# Recognizing a helical face of an RNA polymerase sigma factor

This site on an RNA polymerase sigma factor from Eubacteriales presents nonpolar side chains among lysines, arginines and glutamates. The chemical problem is to cover the oily surface without stripping water from charges that get no partner in return. The candidate is a 69-residue minibinder. Nothing here has been made or assayed; all structures and binding effects are computed.

Target: MDDENLIQRIKAGDADAMDQLIQKYYGMVYAYCYRKLGNRNDALDITQETFLHFCRNFDSYAQRGKVKNYLYTIAHNLYVSMLRKGTPIHLEEVKKEVPSNNVETEHFEVVDSIKRALSELPNEQRDVILLRFYQDLKIKDIARITGSGLSVTKYRLSQGVKAIKKLMKGD

Starting binder: TLLDKMESLAKKQGVSKKELYEEFKDEDNEELAADFYYQFSSDSGSSGEESIYFYYLLLYFFRYFSFFQ

The predicted pose of the binder on its target:
């Protein structure tokens, strides 16, 4: 369903359209939060707060671009607020499942290596990588979401990719 | 190396280097890839072409493989 259509229906009082918009983006926002936090409970909390904030402030929502970007801006700001307050991040142990010795084993090794490299990046670089590569956001939108300049955002992205490549080279 | 494994896995899925570049072609990706070429061409230890290829391999893996559960 087109986001513009859903927004117009929500403005007209269609509660089903609000539910559809939330259903459309809930998994994406949760995945974004989880990739940054590595903790399911914290990711669920920020995700829920993101949509509560969105629903509470929908009437004052100005057309500032795509609703997706607005949702990620809310989530990013809640994440920064959590870090600034010094809230401990409850890292869940990631259970490493070892697949059988075949093609699935090769896929798992590569994915696991990328995940480890991401965990070693500075938070700012990791955030930009995730927003660009997994959330498929334009670089200018990432700059807006993170509150940074365009040049700084490009630098963080290129440095993050360079660091991942170096970490995955082995040796 | 793990980079070699990434390339092998993409080829096993039927994705050539040319197809990889065409699938993920957009203005931002092309601009960023060009920045890698200039940055890494002046840096020791890595060619710009390898960095561009790695960037597109990362795009492929992020899009087609689940990293988190």

Each mutant is compared with the reference, the best design so far. Substitutions are always in the binder. Residues numbered above 100 belong to the target, and the others to the binder unless stated.

## The flanking helices and the tail

The first mutant combines L3K, M6W and D28Y. Leu3 has no steady contact, Met6 rests on Val110 and Met168, and Asp28 lies against Lys138 and Ile139, hydrogen-bonding to the latter's backbone. Predicted binding moves sharply downward. No reliable complex emerges, so crowding by the new rings is only a possible cause.

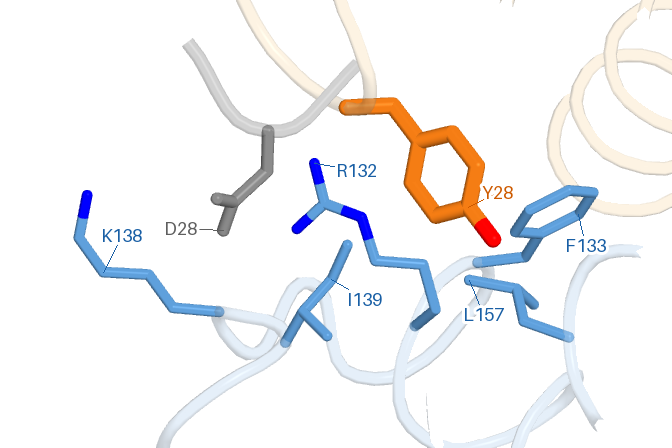
D28Y, with the mutant laid onto the earlier pose near Arg132, Lys138 and Ile139; the old side chain is gray, the new one orange and target residues blue. Here and below, any dashes link polar atoms that lie close in one sampled model; the discussion ignores those that don't recur across predictions.

F36M, F65Y and F67L replace rings that touch, respectively, Ser158 and Val161; His107 and Val111; and Val111, Ile114 and Lys115. This binder is predicted to be comparable to the reference. Met36 keeps its partners, Tyr65 retains His107, and Leu67 retains Val111 and a backbone hydrogen bond to Lys115. None of these phenylalanines seems essential.

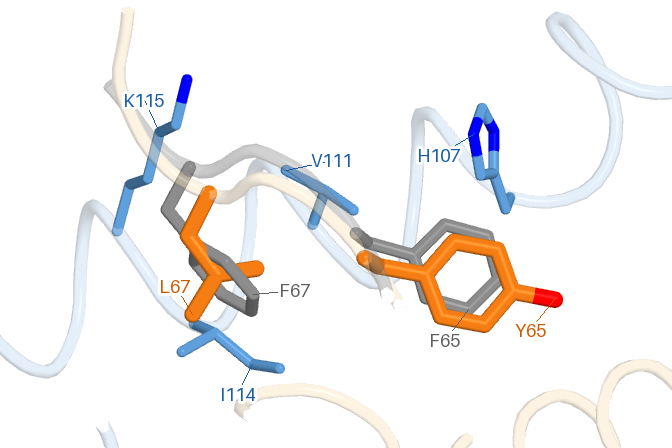
F67L and F65Y beside target His107, Val111, Ile114 and Lys115.

Next come K18E, L32I and F68Q. Lys18 has no steady partner, Leu32 meets Leu157, and Phe68 covers the target's Tyr34, Arg35 and Lys115. The mutant brings no predicted gain or loss. Ile32 adds Ile139, whereas Gln68 only grazes target Arg35 and hydrogen bonds to Lys115 and Lys165 lapse. These changes may offset one another.

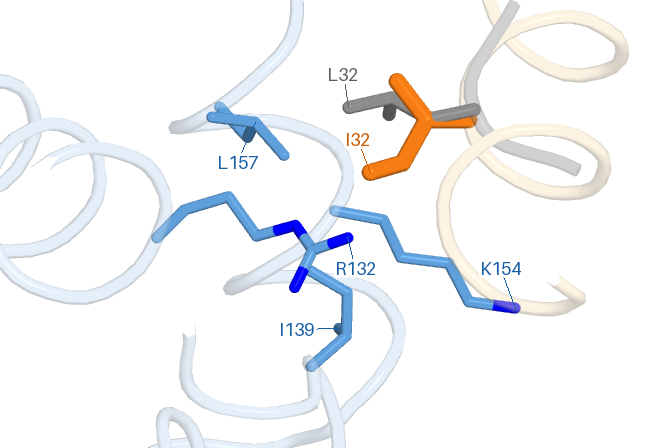
L32I among target Ile139, Lys154 and Leu157.

## Helix 4 and its neighbors

S51Y and Y55V alter a serine hydrogen-bonded to Lys165 and a ring lying on Phe133 and Val161. With both, predicted affinity holds. Tyr51 leans on Lys165 while Val55 scarcely reaches the old partners; new packing, including Leu32 on Phe133, may compensate.

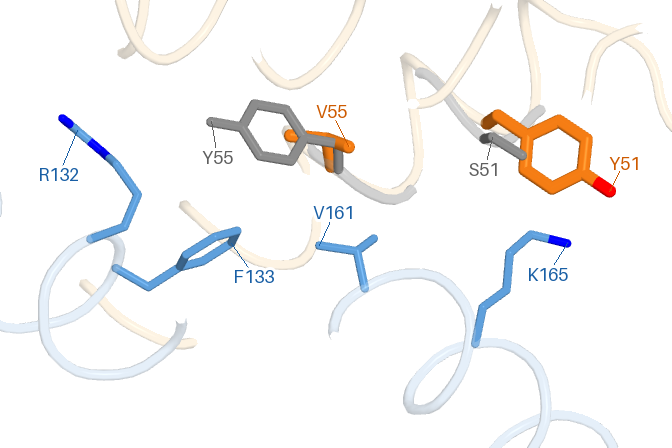
Y55V and S51Y with target Phe133, Val161 and Lys165.

Another mutant carries D26N, F36L and F62Y. Asp26 pairs with Arg132, Phe36 touches Ser158 and Val161, and Phe62 sits among Ile114, Leu118, Phe133 and Tyr134. The predicted direction of binding is downward. Leu36 keeps its contacts, but the salt bridge disappears, Tyr62 loses Ile114 and Leu118, and Asp28 leaves Ile139. A hydroxyl may suit this nonpolar pocket poorly, though its effect is not isolated.

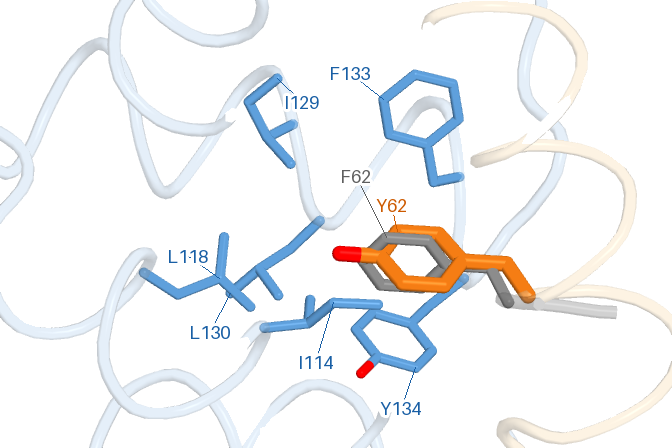
F62Y amid target Ile114, Leu118, Phe133 and Tyr134.

S46D and F68Q change a loop serine hydrogen-bonded to Lys165 and the ring on target Tyr34, Arg35 and Lys115. The resulting binder is expected to match the reference. Asp46 forms a salt bridge with Lys169, and Gln68 finds no lasting partner. Exposed contacts like these are probably worth little.

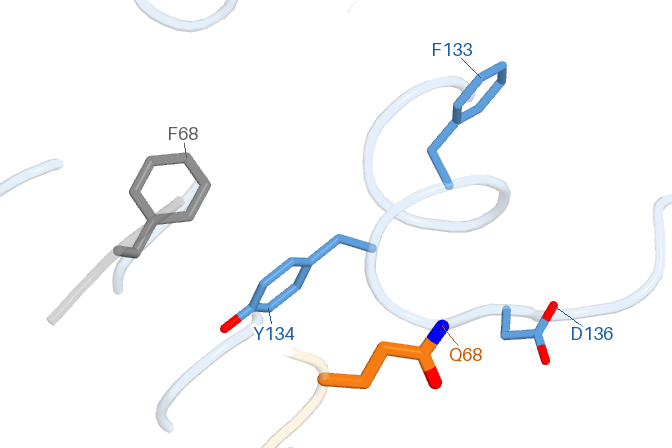
F68Q near target Phe133, Tyr134 and Asp136, with the old binder laid onto the new pose.

M6V, F54Y and F62A act on Met6, over Val110 and Met168; Phe54, over Val161, Ile164, Lys165 and Met168; and Phe62 in its pocket. This mutant is dropped, with far worse predicted binding. It cannot be placed confidently on the target. Shrinking two nonpolar side chains plausibly leaves cavities, but blame cannot be apportioned.

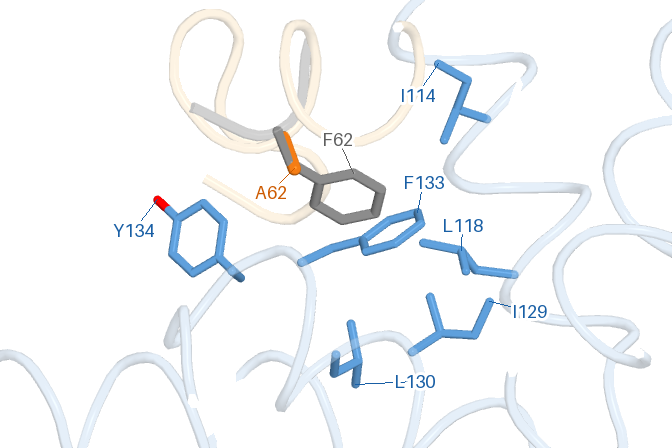
F62A with target Ile114, Leu118, Phe133 and Tyr134.

L59M, F61Y and F62E involve Leu59 on Phe133, Phe61 on Val110 and Ile114, and the same pocket ring. As a result of the three, predicted affinity decreases. Met59 stays on Phe133, and Tyr61 trades Ile114 for His107. Glu62 pairs with target Arg35 but gives up Ile114 and Leu118, suggesting that a salt bridge does not repay lost nonpolar burial.

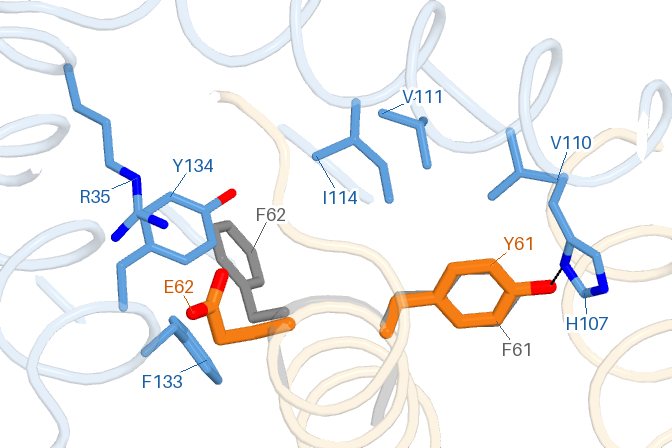
F62E and F61Y among target Arg35, Val110, Ile114, Phe133 and Tyr134.

F65Y, now alone, adds a hydroxyl to the ring on His107 and Val111. Predicted binding moves in neither direction. Tyr65 keeps only His107, so the Val111 contact appears dispensable.

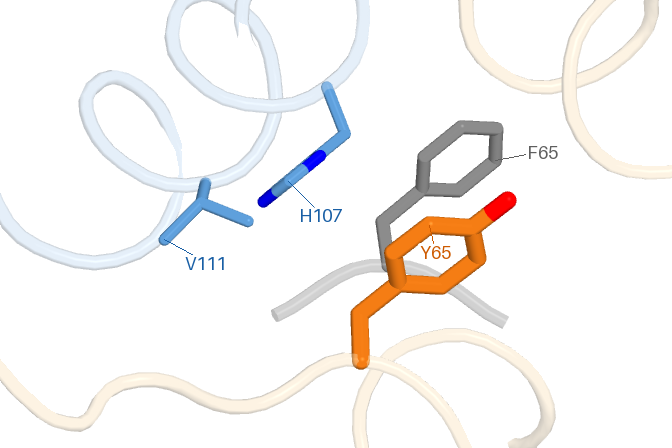
F65Y beside target His107 and Val111.

E31W, S66Y and F67V change the glutamate paired with Lys154, a serine grazing Val111, and the ring on Val111, Ile114 and Lys115. In the prediction, this binder rivals the reference without passing it. Trp31 lies against Lys154, Tyr66 merely brushes the surface, and Val67 keeps just the backbone bond to Lys115, which needs no particular side chain.

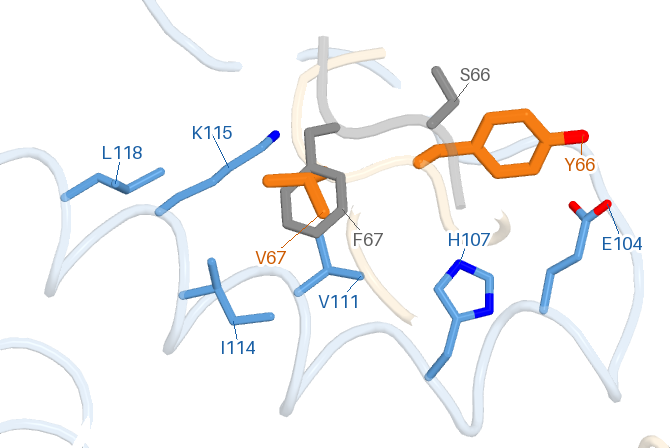
F67V and S66Y near target Val111, Ile114 and Lys115.

## Around Lys165 and the interface rim

T1S and S51M alter a terminal threonine with no steady contact and the serine bonded to Lys165. This mutant is predicted to bind better and becomes the reference. Ser1 remains free, while Met51 spreads over Val161, Lys162 and Lys165; Phe68 also gains Tyr134. Methionine is the likelier contributor: lysine's hydrocarbon stem offers nonpolar surface, and a flexible chain may follow it better than the earlier tyrosine.

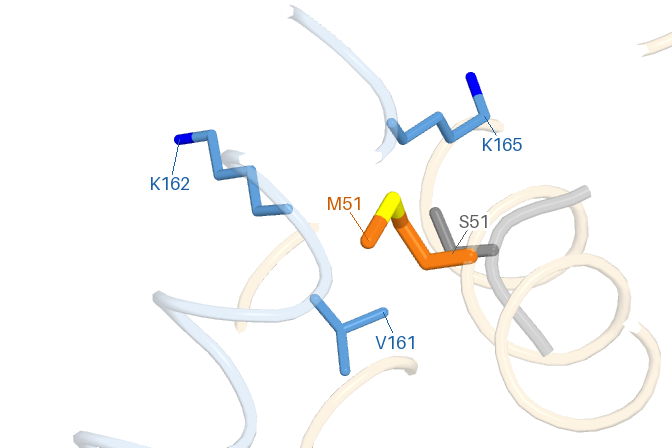
S51M against target Val161, Lys162 and Lys165.

On this background come D26S, L59Q and F68Q, at residues that meet Arg132, Phe133, and target Tyr34, Arg35 and Tyr134, respectively. Computed affinity holds. Ser26 and Gln68 make only glancing contact, Gln59 stays on Phe133, and Tyr55 and Ser46 gain hydrogen bonds to Arg132 and Lys165. The Asp26 salt bridge thus seems replaceable.

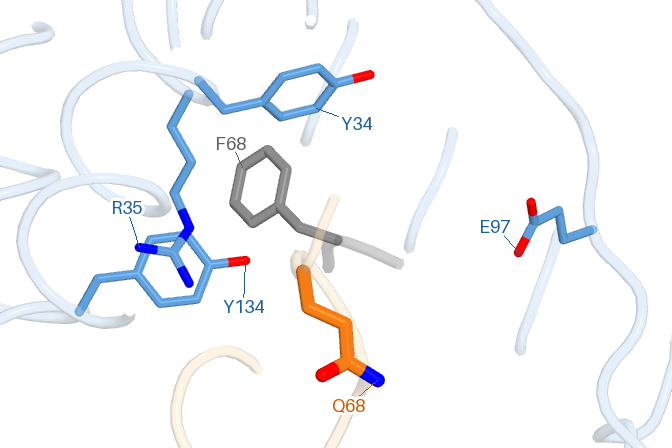
F68Q near target Tyr34, Arg35 and Tyr134.

F54V shrinks the side chain spanning Val161, Ile164, Lys165 and Met168. Predicted binding shows no clear shift. Val54 reaches only the last two and Asp26 loses its salt bridge, but Leu2 and Leu3 gain backbone hydrogen bonds with Met168, perhaps making up the deficit.

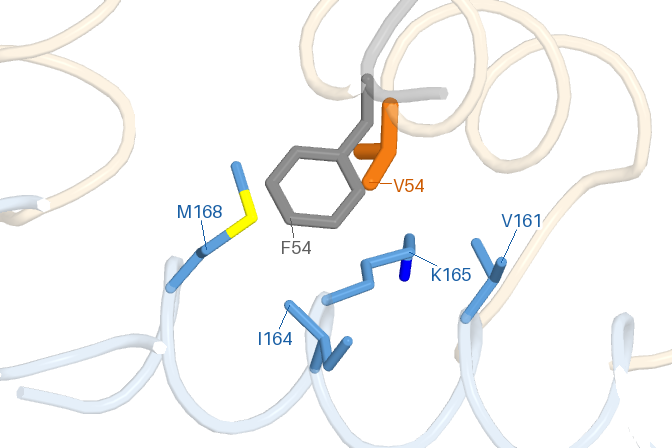
F54V with target Val161, Ile164, Lys165 and Met168.

L32I, S46D and S66I replace the leucine on Leu157, a serine now without a steady partner, and the serine grazing Val111. This binder is predicted to be stronger than the reference and succeeds it. Ile32 stays on Leu157, Asp46 pairs with Lys165, Ile66 covers Val111 and Ile114, and Tyr55 bonds to Arg132. Since L32I and S46D each appeared in neutral mutants, Ile66 is an attractive but unproven explanation, perhaps fitting where tyrosine did not.

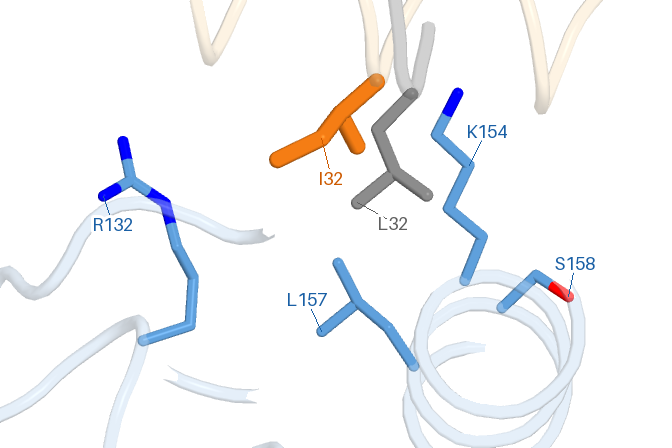
L32I beside target Lys154, Leu157 and Ser158.

D46I removes the carboxylate paired with Lys165. The mutant offers neither gain nor loss in predicted binding, so Asp46 stays. Ile46 rests on Lys162 instead, implying that the salt bridge is not essential.

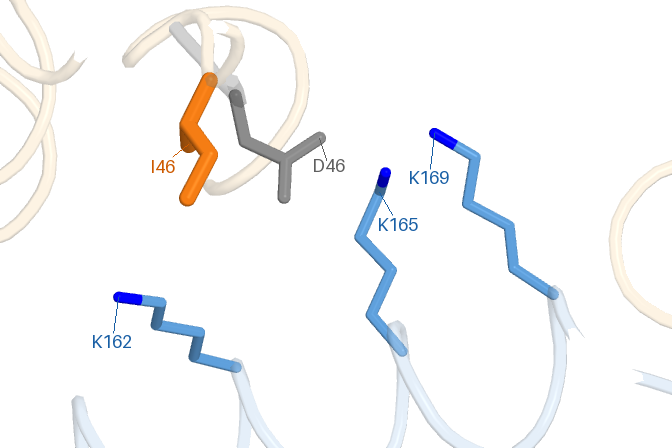
D46I near target Lys162, Lys165 and Lys169.

## The start of helix 1

L2A trims a leucine lying on Glu109 and Met168. As a result, predicted affinity increases, and the substitution is kept. Ala2 still touches Met168 and forms backbone hydrogen bonds with it and Asp171; Leu3 also bonds to Met168, and Ser1 meets Lys169. The smaller side chain probably lets the two main chains approach.

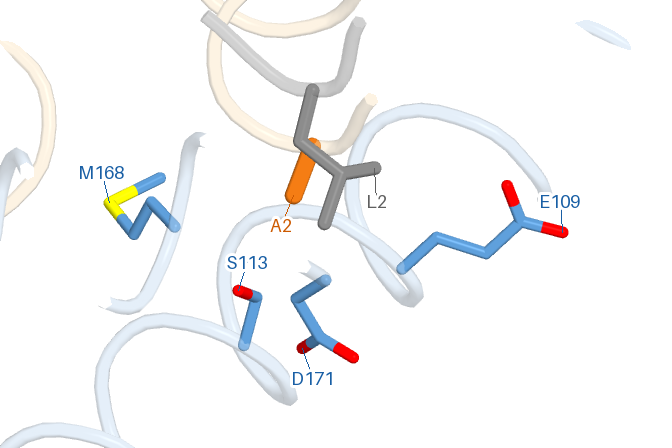
L2A with target Glu109, Met168 and Asp171.

## What the site asks of a binder

This last mutant is the best overall, predicted to bind far better than the starting design, with a confidently modelled interface. It carries T1S, L2A, L32I, S46D, S51M and S66I.

Final binder: SALDKMESLAKKQGVSKKELYEEFKDEDNEEIAADFYYQFSSDSGDSGEEMIYFYYLLLYFFRYFIFFQ

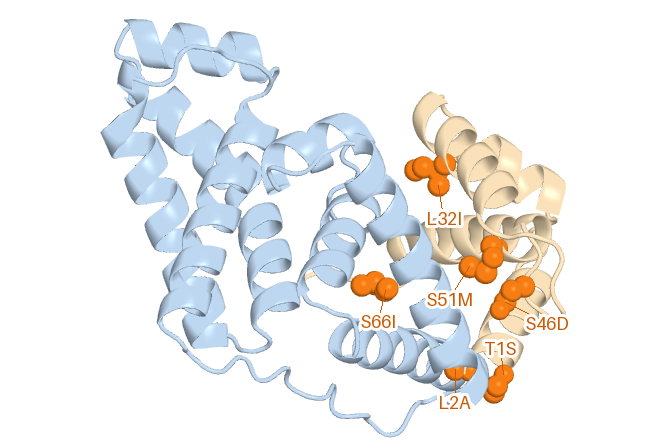
The final complex, with the target pale blue, the binder pale orange and side chains that differ from the start as orange spheres.

The predictions favor a nonpolar center: Phe62 and Leu58 against Ile114 and Phe133, and Met6 on Val110 and Met168. Leu58 is never varied, and the evidence for positions 6 and 62 comes from combined substitutions. Around this center they favor a flexible nonpolar chain at 51 along the lysine stems, a branched aliphatic one at 66, and a small residue at 2 that permits backbone pairing, the only gain traced to a single substitution.

Acidic residues complement the rim's lysines and arginine, but the salt bridges from 26, 31 and 46 appear exchangeable, as do the rings at 36, 54, 65, 67 and 68. The changes to avoid are those found in mutants with weaker predicted binding, chiefly a polar, charged or tiny side chain at 62 and, less certainly, a different size at 6 or a bulky ring in place of Asp28.